# Designing a Minibinder for Archaeal Nascent Polypeptide-Associated Complex Protein

An isoleucine sat at the heart of the site on the target, the archaeal nascent polypeptide-associated complex protein, offering both a backbone for strand pairing and a hydrophobic side chain. All structures and binding effects described here were computed, and none was measured.

Target sequence: MIPGINPKQMEKVMKQMGMKQEPLEAKEVIIKQEDKELIIRNPEIMKVNMMGQETLQITGQLEEKESINEEDISLIEKETNASREDAIKALKENDNEVASAIISLKE

Starting binder: SVEIELLKLKKEGGRVYILFLAREGKRAPVFLYSAPIRNGSPEEVRRALARALFDFLQFVYQERQRRRRQQ

Modelled complex:
């Protein structure tokens, strides 16, 4: 139990411990992974420095964007004679599964 | 529930960089930690990872408390 501690008192204690806080402005944060991108739009970013340790604290709503494979597009175009645009649409509608996209286009 | 993931750990320019993600629905606190290192030995990296994880969990807890107060 910590009686008498409020957010302002906590902030003051953190400053006395040598913690520096700096907000950063950004339209988005993008984390690129092998098969997808994680995107946070209009993030809240706080840079915190404490005794040589630096952190970026990021909050916001996460979006995931799967990378569409160029080889999959080409395969669909070849197997179905569909345009690139139609191949991409078919992949998106079929959770980026090539076989399902090909089947849907042949219907 | 909260799902925690280590997204990246790398050594560059005499520092270690550690990136964490926590998932709770559509909200995803992200935490990039860096600290100086000497030679990047496994023990030095392990210590940095432990500190980064501890600080990350504190951040996640504070964010959950902040959101509750905003309701």
């Amino acid at each position: 139990m910590i009686p008498g501690i409020n957010p302002k008192q906590m902030e003051k204690v953190m400053k006395q411990m040598g913690m520096k806080q700096e907000p950063l402005e950004a339209k988005e944060v993008i984390i690129k992974q092998e098969d997808k991108e994680l995107i946070i739009r209009n993030p809240e970013i706080m840079k915190v420095n404490m005794m040589g340790q630096e952190t970026l604290q990021i909050t916001g709503q996460l979006e995931e964007k799967e990378s569409i494979n160029e080889e999959d597009i080409s395969l669909i175009e070849k197997e179905t004679n569909a345009s690139r645009e139609d191949a991409i649409k078919a992949l998106k509608e079929n959770d980026n599964e090539v076989a399902s996209a090909i089947i849907s286009l042949k219907e | 529930s909260v799902e925690i993931e280590l997204l990246k750990l790398k050594k560059e320019g005499g520092r270690v960089y550690i990136l964490f993600l926590a998932r709770e629905g559509k909200r995803a606190p992200v935490f990039l930690y860096s600290a100086p290192i000497r030679n990047g030995s496994p023990e030095e990296v392990r210590r940095a990872l432990a500190r980064a994880l501890f600080d990350f969990l504190q951040f996640v807890y504070q964010e959950r408390q902040r959101r509750r107060r905003q309701q």

The binder's third strand paired with the target strand carrying that isoleucine, Ile58. Binder side chains met target Ile31, Ile40 and Ile58 on one face of the shared sheet, while the binder's helix covered target Gln57 and Thr59 on the other. Each candidate was made from, and compared with, the running best, initially this design.

## The two faces of the shared sheet

The first candidate carried L21Q, replacing a second-strand leucine that only grazed target Leu38. Taken on its own, the substitution was predicted to disfavor binding strongly. No reliable bound arrangement emerged. So light a contact hardly explained the loss, but a polar amide may have disturbed hydrophobic packing within the binder.

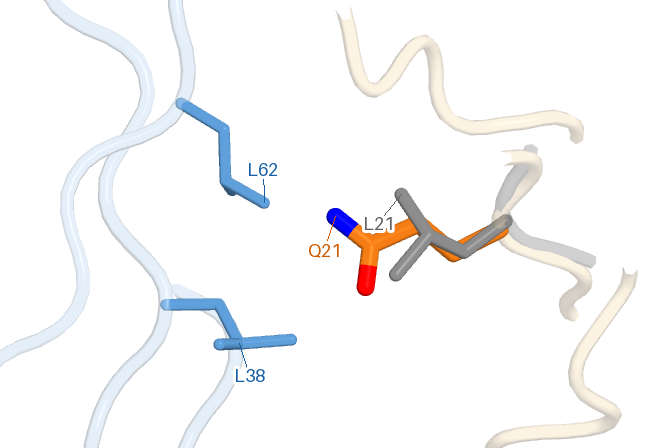
L21Q is laid onto the earlier pose near target Leu38 and Leu62, with the old side chain gray, the new one orange and target residues blue. Only one of the repeated predictions is pictured each time, with dashes for its possible hydrogen bonds; the discussion ignores those that don't recur across predictions.

F59H changed the helix phenylalanine that rested against target Gln57 and Thr59. The sequence containing it was predicted to bind far more loosely, and its position on the target became uncertain. Histidine's smaller, more polar ring probably made a poorer cover for this surface.

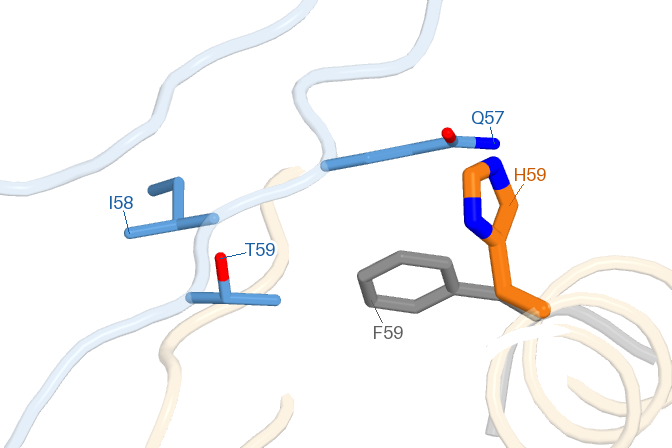
F59H is superimposed on the earlier pose beside target Gln57, Ile58 and Thr59.

A35L enlarged a third-strand alanine that brushed target Gly52 and Gln53. With this substitution, computed binding went down sharply. The leucine found no lasting partner, binder Leu7 left target Ile31, and binder Gln58 met target Met10. These distant changes suggested that the added bulk shifted the binder's seating.

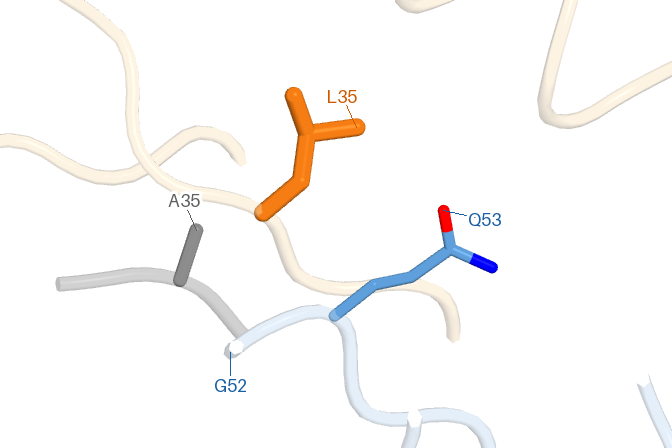
A35L is shown with target Gly52 and Gln53.

## The paired strand and its neighbors

R15K, L32I and E63K came together. In the binder, second-strand Arg15 had hydrogen-bonded to the backbone of target Gly52, third-strand Leu32 had paired with and leaned against target Leu56, and helix Glu63 had touched target Thr59. The variant's modelled grip loosened greatly, leaving no dependable pose. Lysine's shorter reach, isoleucine's branching or the charge reversal could each have contributed.

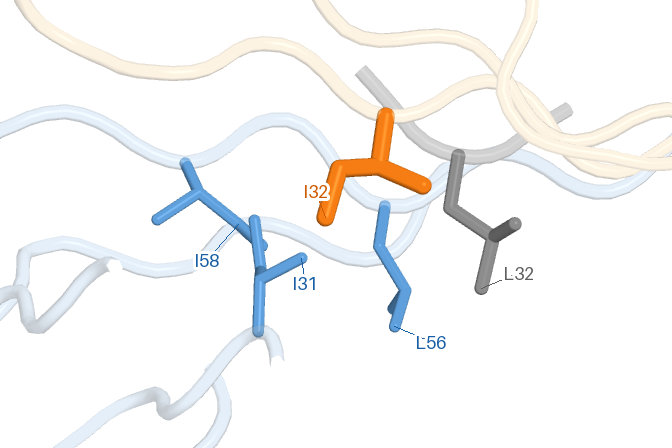
L32I is overlaid on the earlier pose among target Ile31, Leu56 and Ile58.

The next candidate combined R15K, at the Gly52 contact, with V30A and Y33F on the third strand. Binder Val30 had nestled among target Ile31, Ile40 and Ile58, while binder Tyr33 had hydrogen-bonded to target Gln53 and lain against it and Thr55. Taken together, the substitutions were predicted to disfavor binding heavily. The complex could not be placed with confidence. Lost hydrophobic volume and a missing hydroxyl were plausible causes, though neither was isolated.

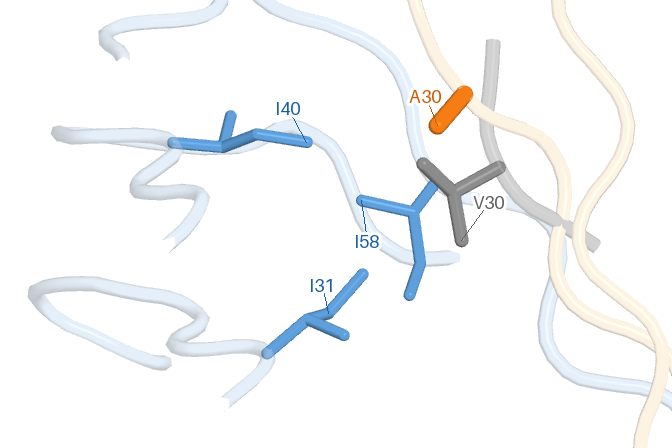
V30A is laid onto the earlier pose facing target Ile31, Ile40 and Ile58.

V30Q, R51T and F59T replaced that same valine, a helix arginine skimming target Gln53, and the ring over target Gln57 and Thr59. The resulting sequence was expected to bind much more loosely. No trustworthy structure was available, but an amide among isoleucines and a small threonine in place of a broad ring both seemed poor matches.

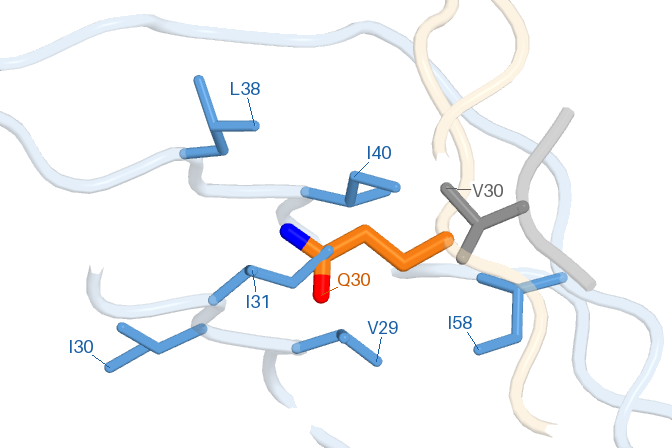
V30Q is superimposed on the earlier pose near target Ile31, Leu38, Ile40 and Ile58.

L19Y, R51Y and E63A altered a second-strand leucine lying against target Ile31, plus the helix positions beside target Gln53 and Thr59. When these were made, predicted binding went down steeply, and the docking was unresolved. The tyrosines may have crowded their neighbors, or alanine may have uncovered target Thr59.

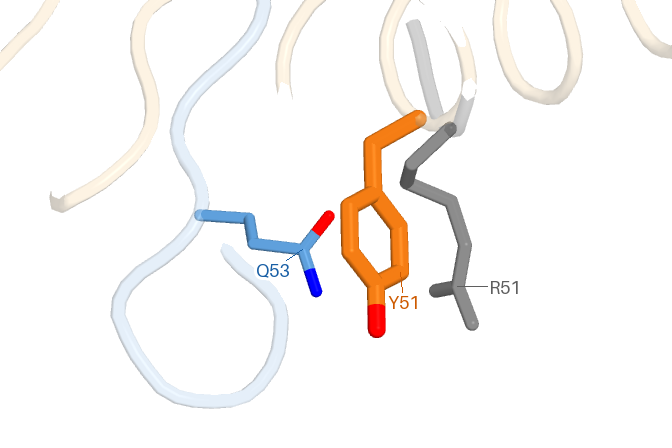
R51Y is overlaid on the earlier pose next to target Gln53.

## The helix and the ends of the target strand

F59Y added a hydroxyl to the binder ring covering target Gln57 and Thr59. This variant's computed grip loosened drastically, with no credible bound geometry. Since histidine had also fared badly on its own, aromaticity was apparently insufficient: the position seemed to need phenylalanine's particular size and nonpolar edge.

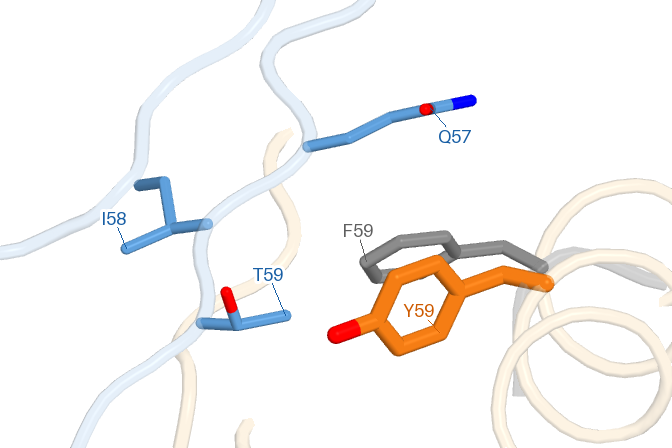
F59Y is laid onto the earlier pose by target Gln57, Ile58 and Thr59.

R15L replaced the binder arginine that reached the backbone of target Gly52. On its own, it appeared to disfavor predicted binding, plainly though less severely than the preceding candidates. Leucine held no persistent target contact. Its side chain could not donate a hydrogen bond, which probably accounted for the cost. The starting design remained the running best.

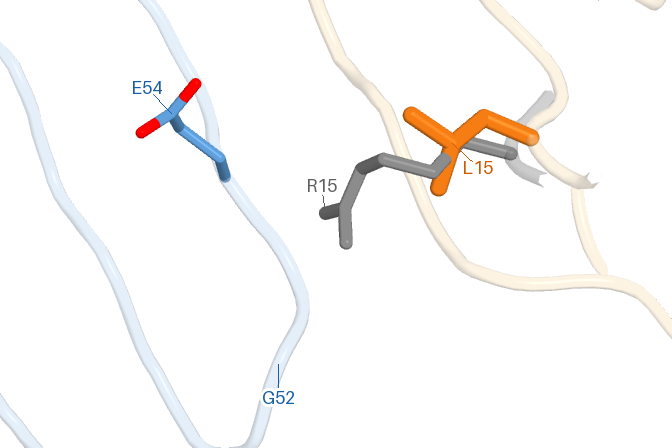
R15L is shown near target Gly52 and Glu54.

R27F on the third strand accompanied D55A and Q62R on the helix. Binder Arg27 and Asp55 had lightly touched target Gly60 and Gln53, respectively, while binder Gln62 had no regular partner. The sequence containing all three was predicted to bind more tightly and became the running best.

Binder Phe27 still only grazed target Gly60, Ala55 made no lasting contact, and Arg62 brushed target Gln57. Binder Ala28 even lost its backbone hydrogen bond to target Gly60. These contacts did not explain the gain, and no single substitution could take the credit.

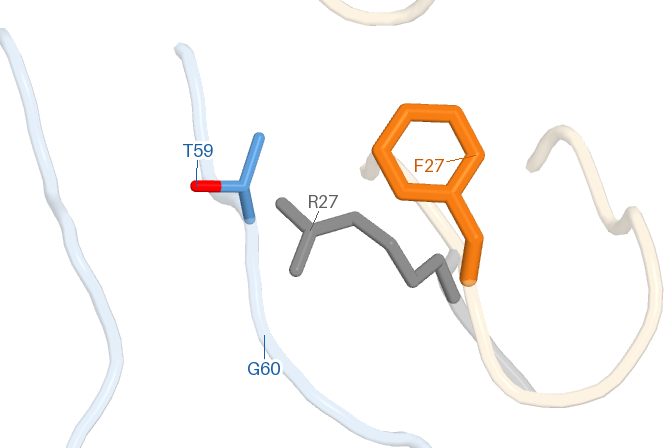
R27F is shown beside target Thr59 and Gly60.

On that background, P29M replaced a third-strand proline in marginal contact with target Ile58. With methionine there, modelled binding went up, and the substitution was carried forward. Met29 merely skimmed target Ile58 and Thr59, but binder Phe27 settled onto target Thr59, while binder Ala28 met target Ile40 and regained its bond to Gly60. Because proline restricts backbone angles and lacks an amide hydrogen, its removal probably let the strand pair more regularly.

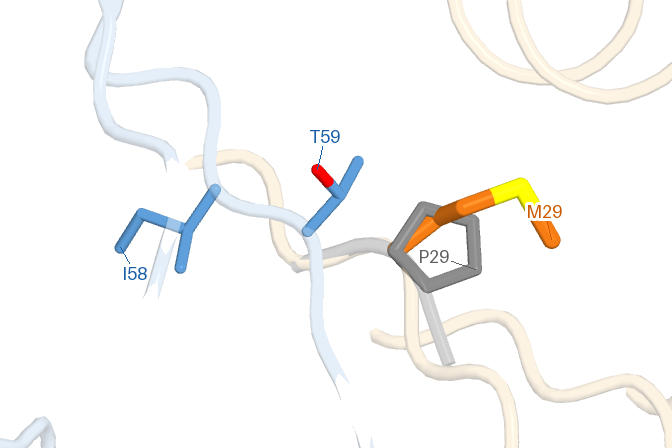
P29M is shown alongside target Ile58 and Thr59.

## The periphery

K11V changed a first-strand lysine with no consistent target contact. The variant's predicted grip neither tightened nor loosened appreciably, and it was not kept. Valine also stayed clear of the target, and its preference for strands brought no evident benefit.

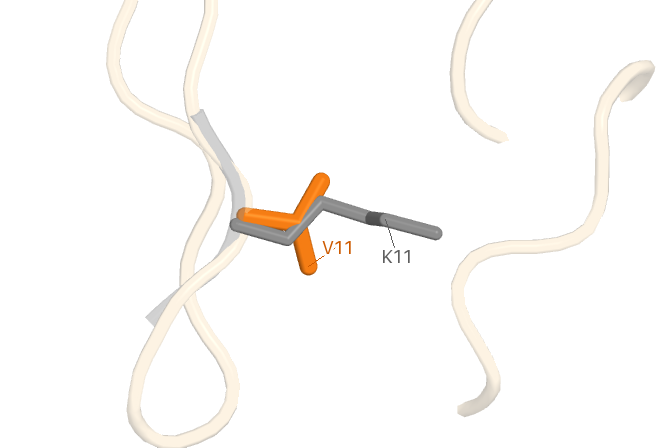
K11V is shown with no target residue close enough to draw.

A48V enlarged a helix alanine that likewise lacked a target partner. Taken alone, it appeared roughly neutral for computed binding, so the running best stood. Valine gained no contact, and the binder presumably had room for it.

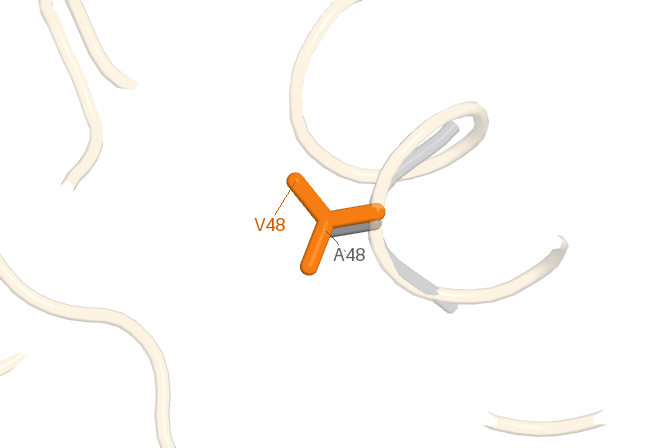
A48V is shown without any target residue in drawing range.

## The sheet and the binder's amino terminus

L7I, A28K and L32Y were made together. First-strand Leu7 had rested on target Ile31. On the binder's third strand, Ala28 had touched target Ile40 and Leu62 while pairing with Gly60, and Leu32 had engaged target Leu56. This sequence was predicted to bind far more loosely and was set aside.

Binder Ile7 only brushed target Gln33, Lys28 retained just target Leu62, and binder Arg23 and Lys26 lost their hold on that leucine. Binder Tyr32 preserved the Leu56 interactions and added target Thr55. The pattern suggested that one end of the pairing had lifted, perhaps because lysine suited the hydrophobic patch poorly, although its effect was not isolated.

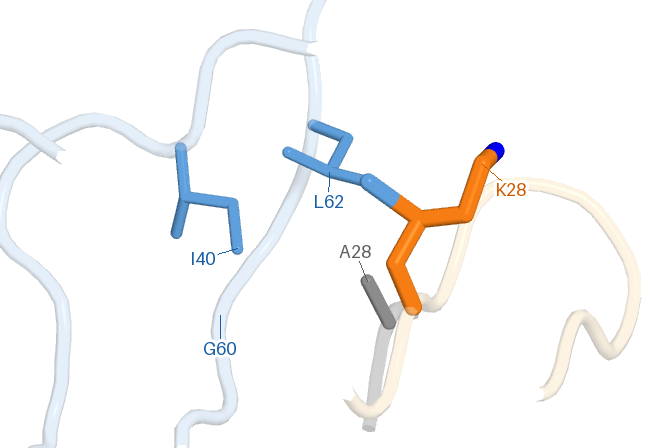
A28K is shown with target Ile40, Gly60 and Leu62.

M29N, V30S and F59I replaced the methionine grazing target Ile58 and Thr59, the valine against target Ile31 and Ile58, and the ring over target Gln57 and Thr59. With these substitutions, expected binding went far down, and the running best was retained. No reliable pose remained. Asparagine and serine may have weakened the strand and its hydrophobic packing, while isoleucine lacked phenylalanine's flat face.

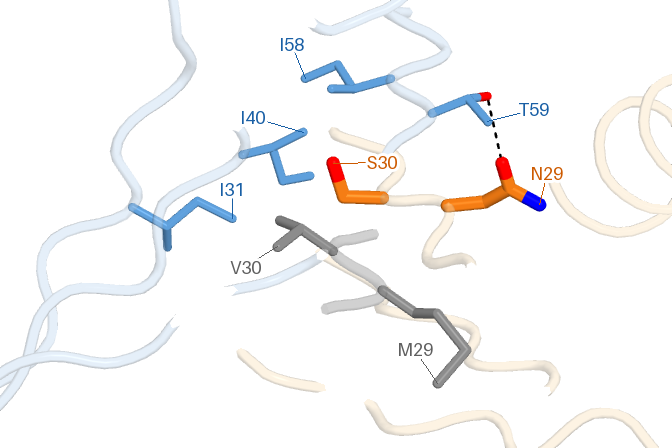
V30S and M29N are shown near target Ile31, Ile40, Ile58 and Thr59.

V2L altered a valine in the binder's amino-terminal loop that had no stable target contact. The variant's modelled grip stayed about the same, and it was not adopted. Leucine found no partner either, consistent with a position outside the interface.

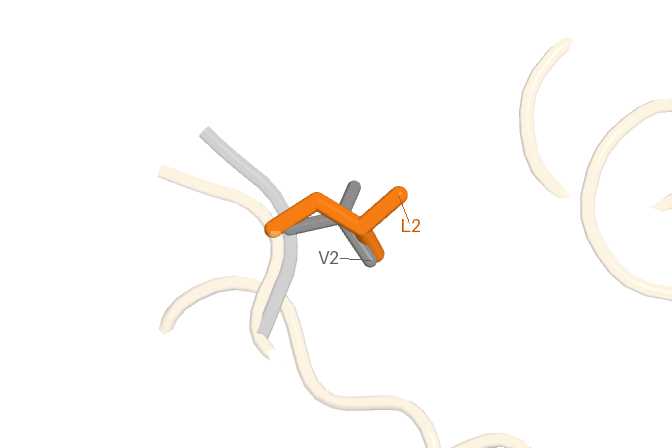
V2L is shown with no target residue near enough to include.

## The whole interface

The best design overall carried R27F, P29M, D55A and Q62R. It was predicted to bind far better than the start, with a confidently modelled interface.

Final binder: SVEIELLKLKKEGGRVYILFLAREGKFAMVFLYSAPIRNGSPEEVRRALARALFAFLQFVYRERQRRRRQQ

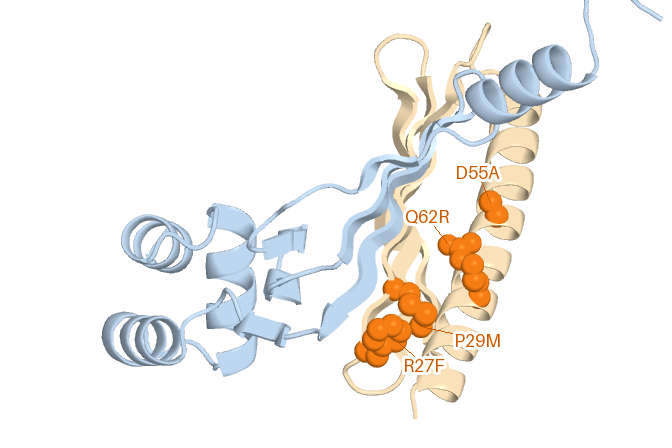
The final complex shows the target in pale blue and the binder in pale orange, with side chains that differ from the start as orange spheres.

The predictions favored a binder that extended the target's sheet, with binder Lys26, Ala28, Val30, Leu32 and Ser34 bonding through their backbones to target Leu62, Gly60, Ile58, Leu56 and Glu54, respectively. Single substitutions supported methionine over proline at binder position 29, leucine at 21, a small residue at 35, hydrogen-bonding arginine at 15 and phenylalanine at 59.

Evidence for compact nonpolar side chains at binder positions 28 and 30, facing the target's isoleucines, came only from combined substitutions. Likewise, Phe27, Ala55 and Arg62 were favored as a set, with the final model placing Phe27 on target Thr59 and Arg62 in a hydrogen bond to target Gln57.

The predictions argued against polar replacements on the hydrophobic face, extra bulk at binder position 35 and polar rings at 59, and showed little to gain from the substitutions at 2, 11 and 48.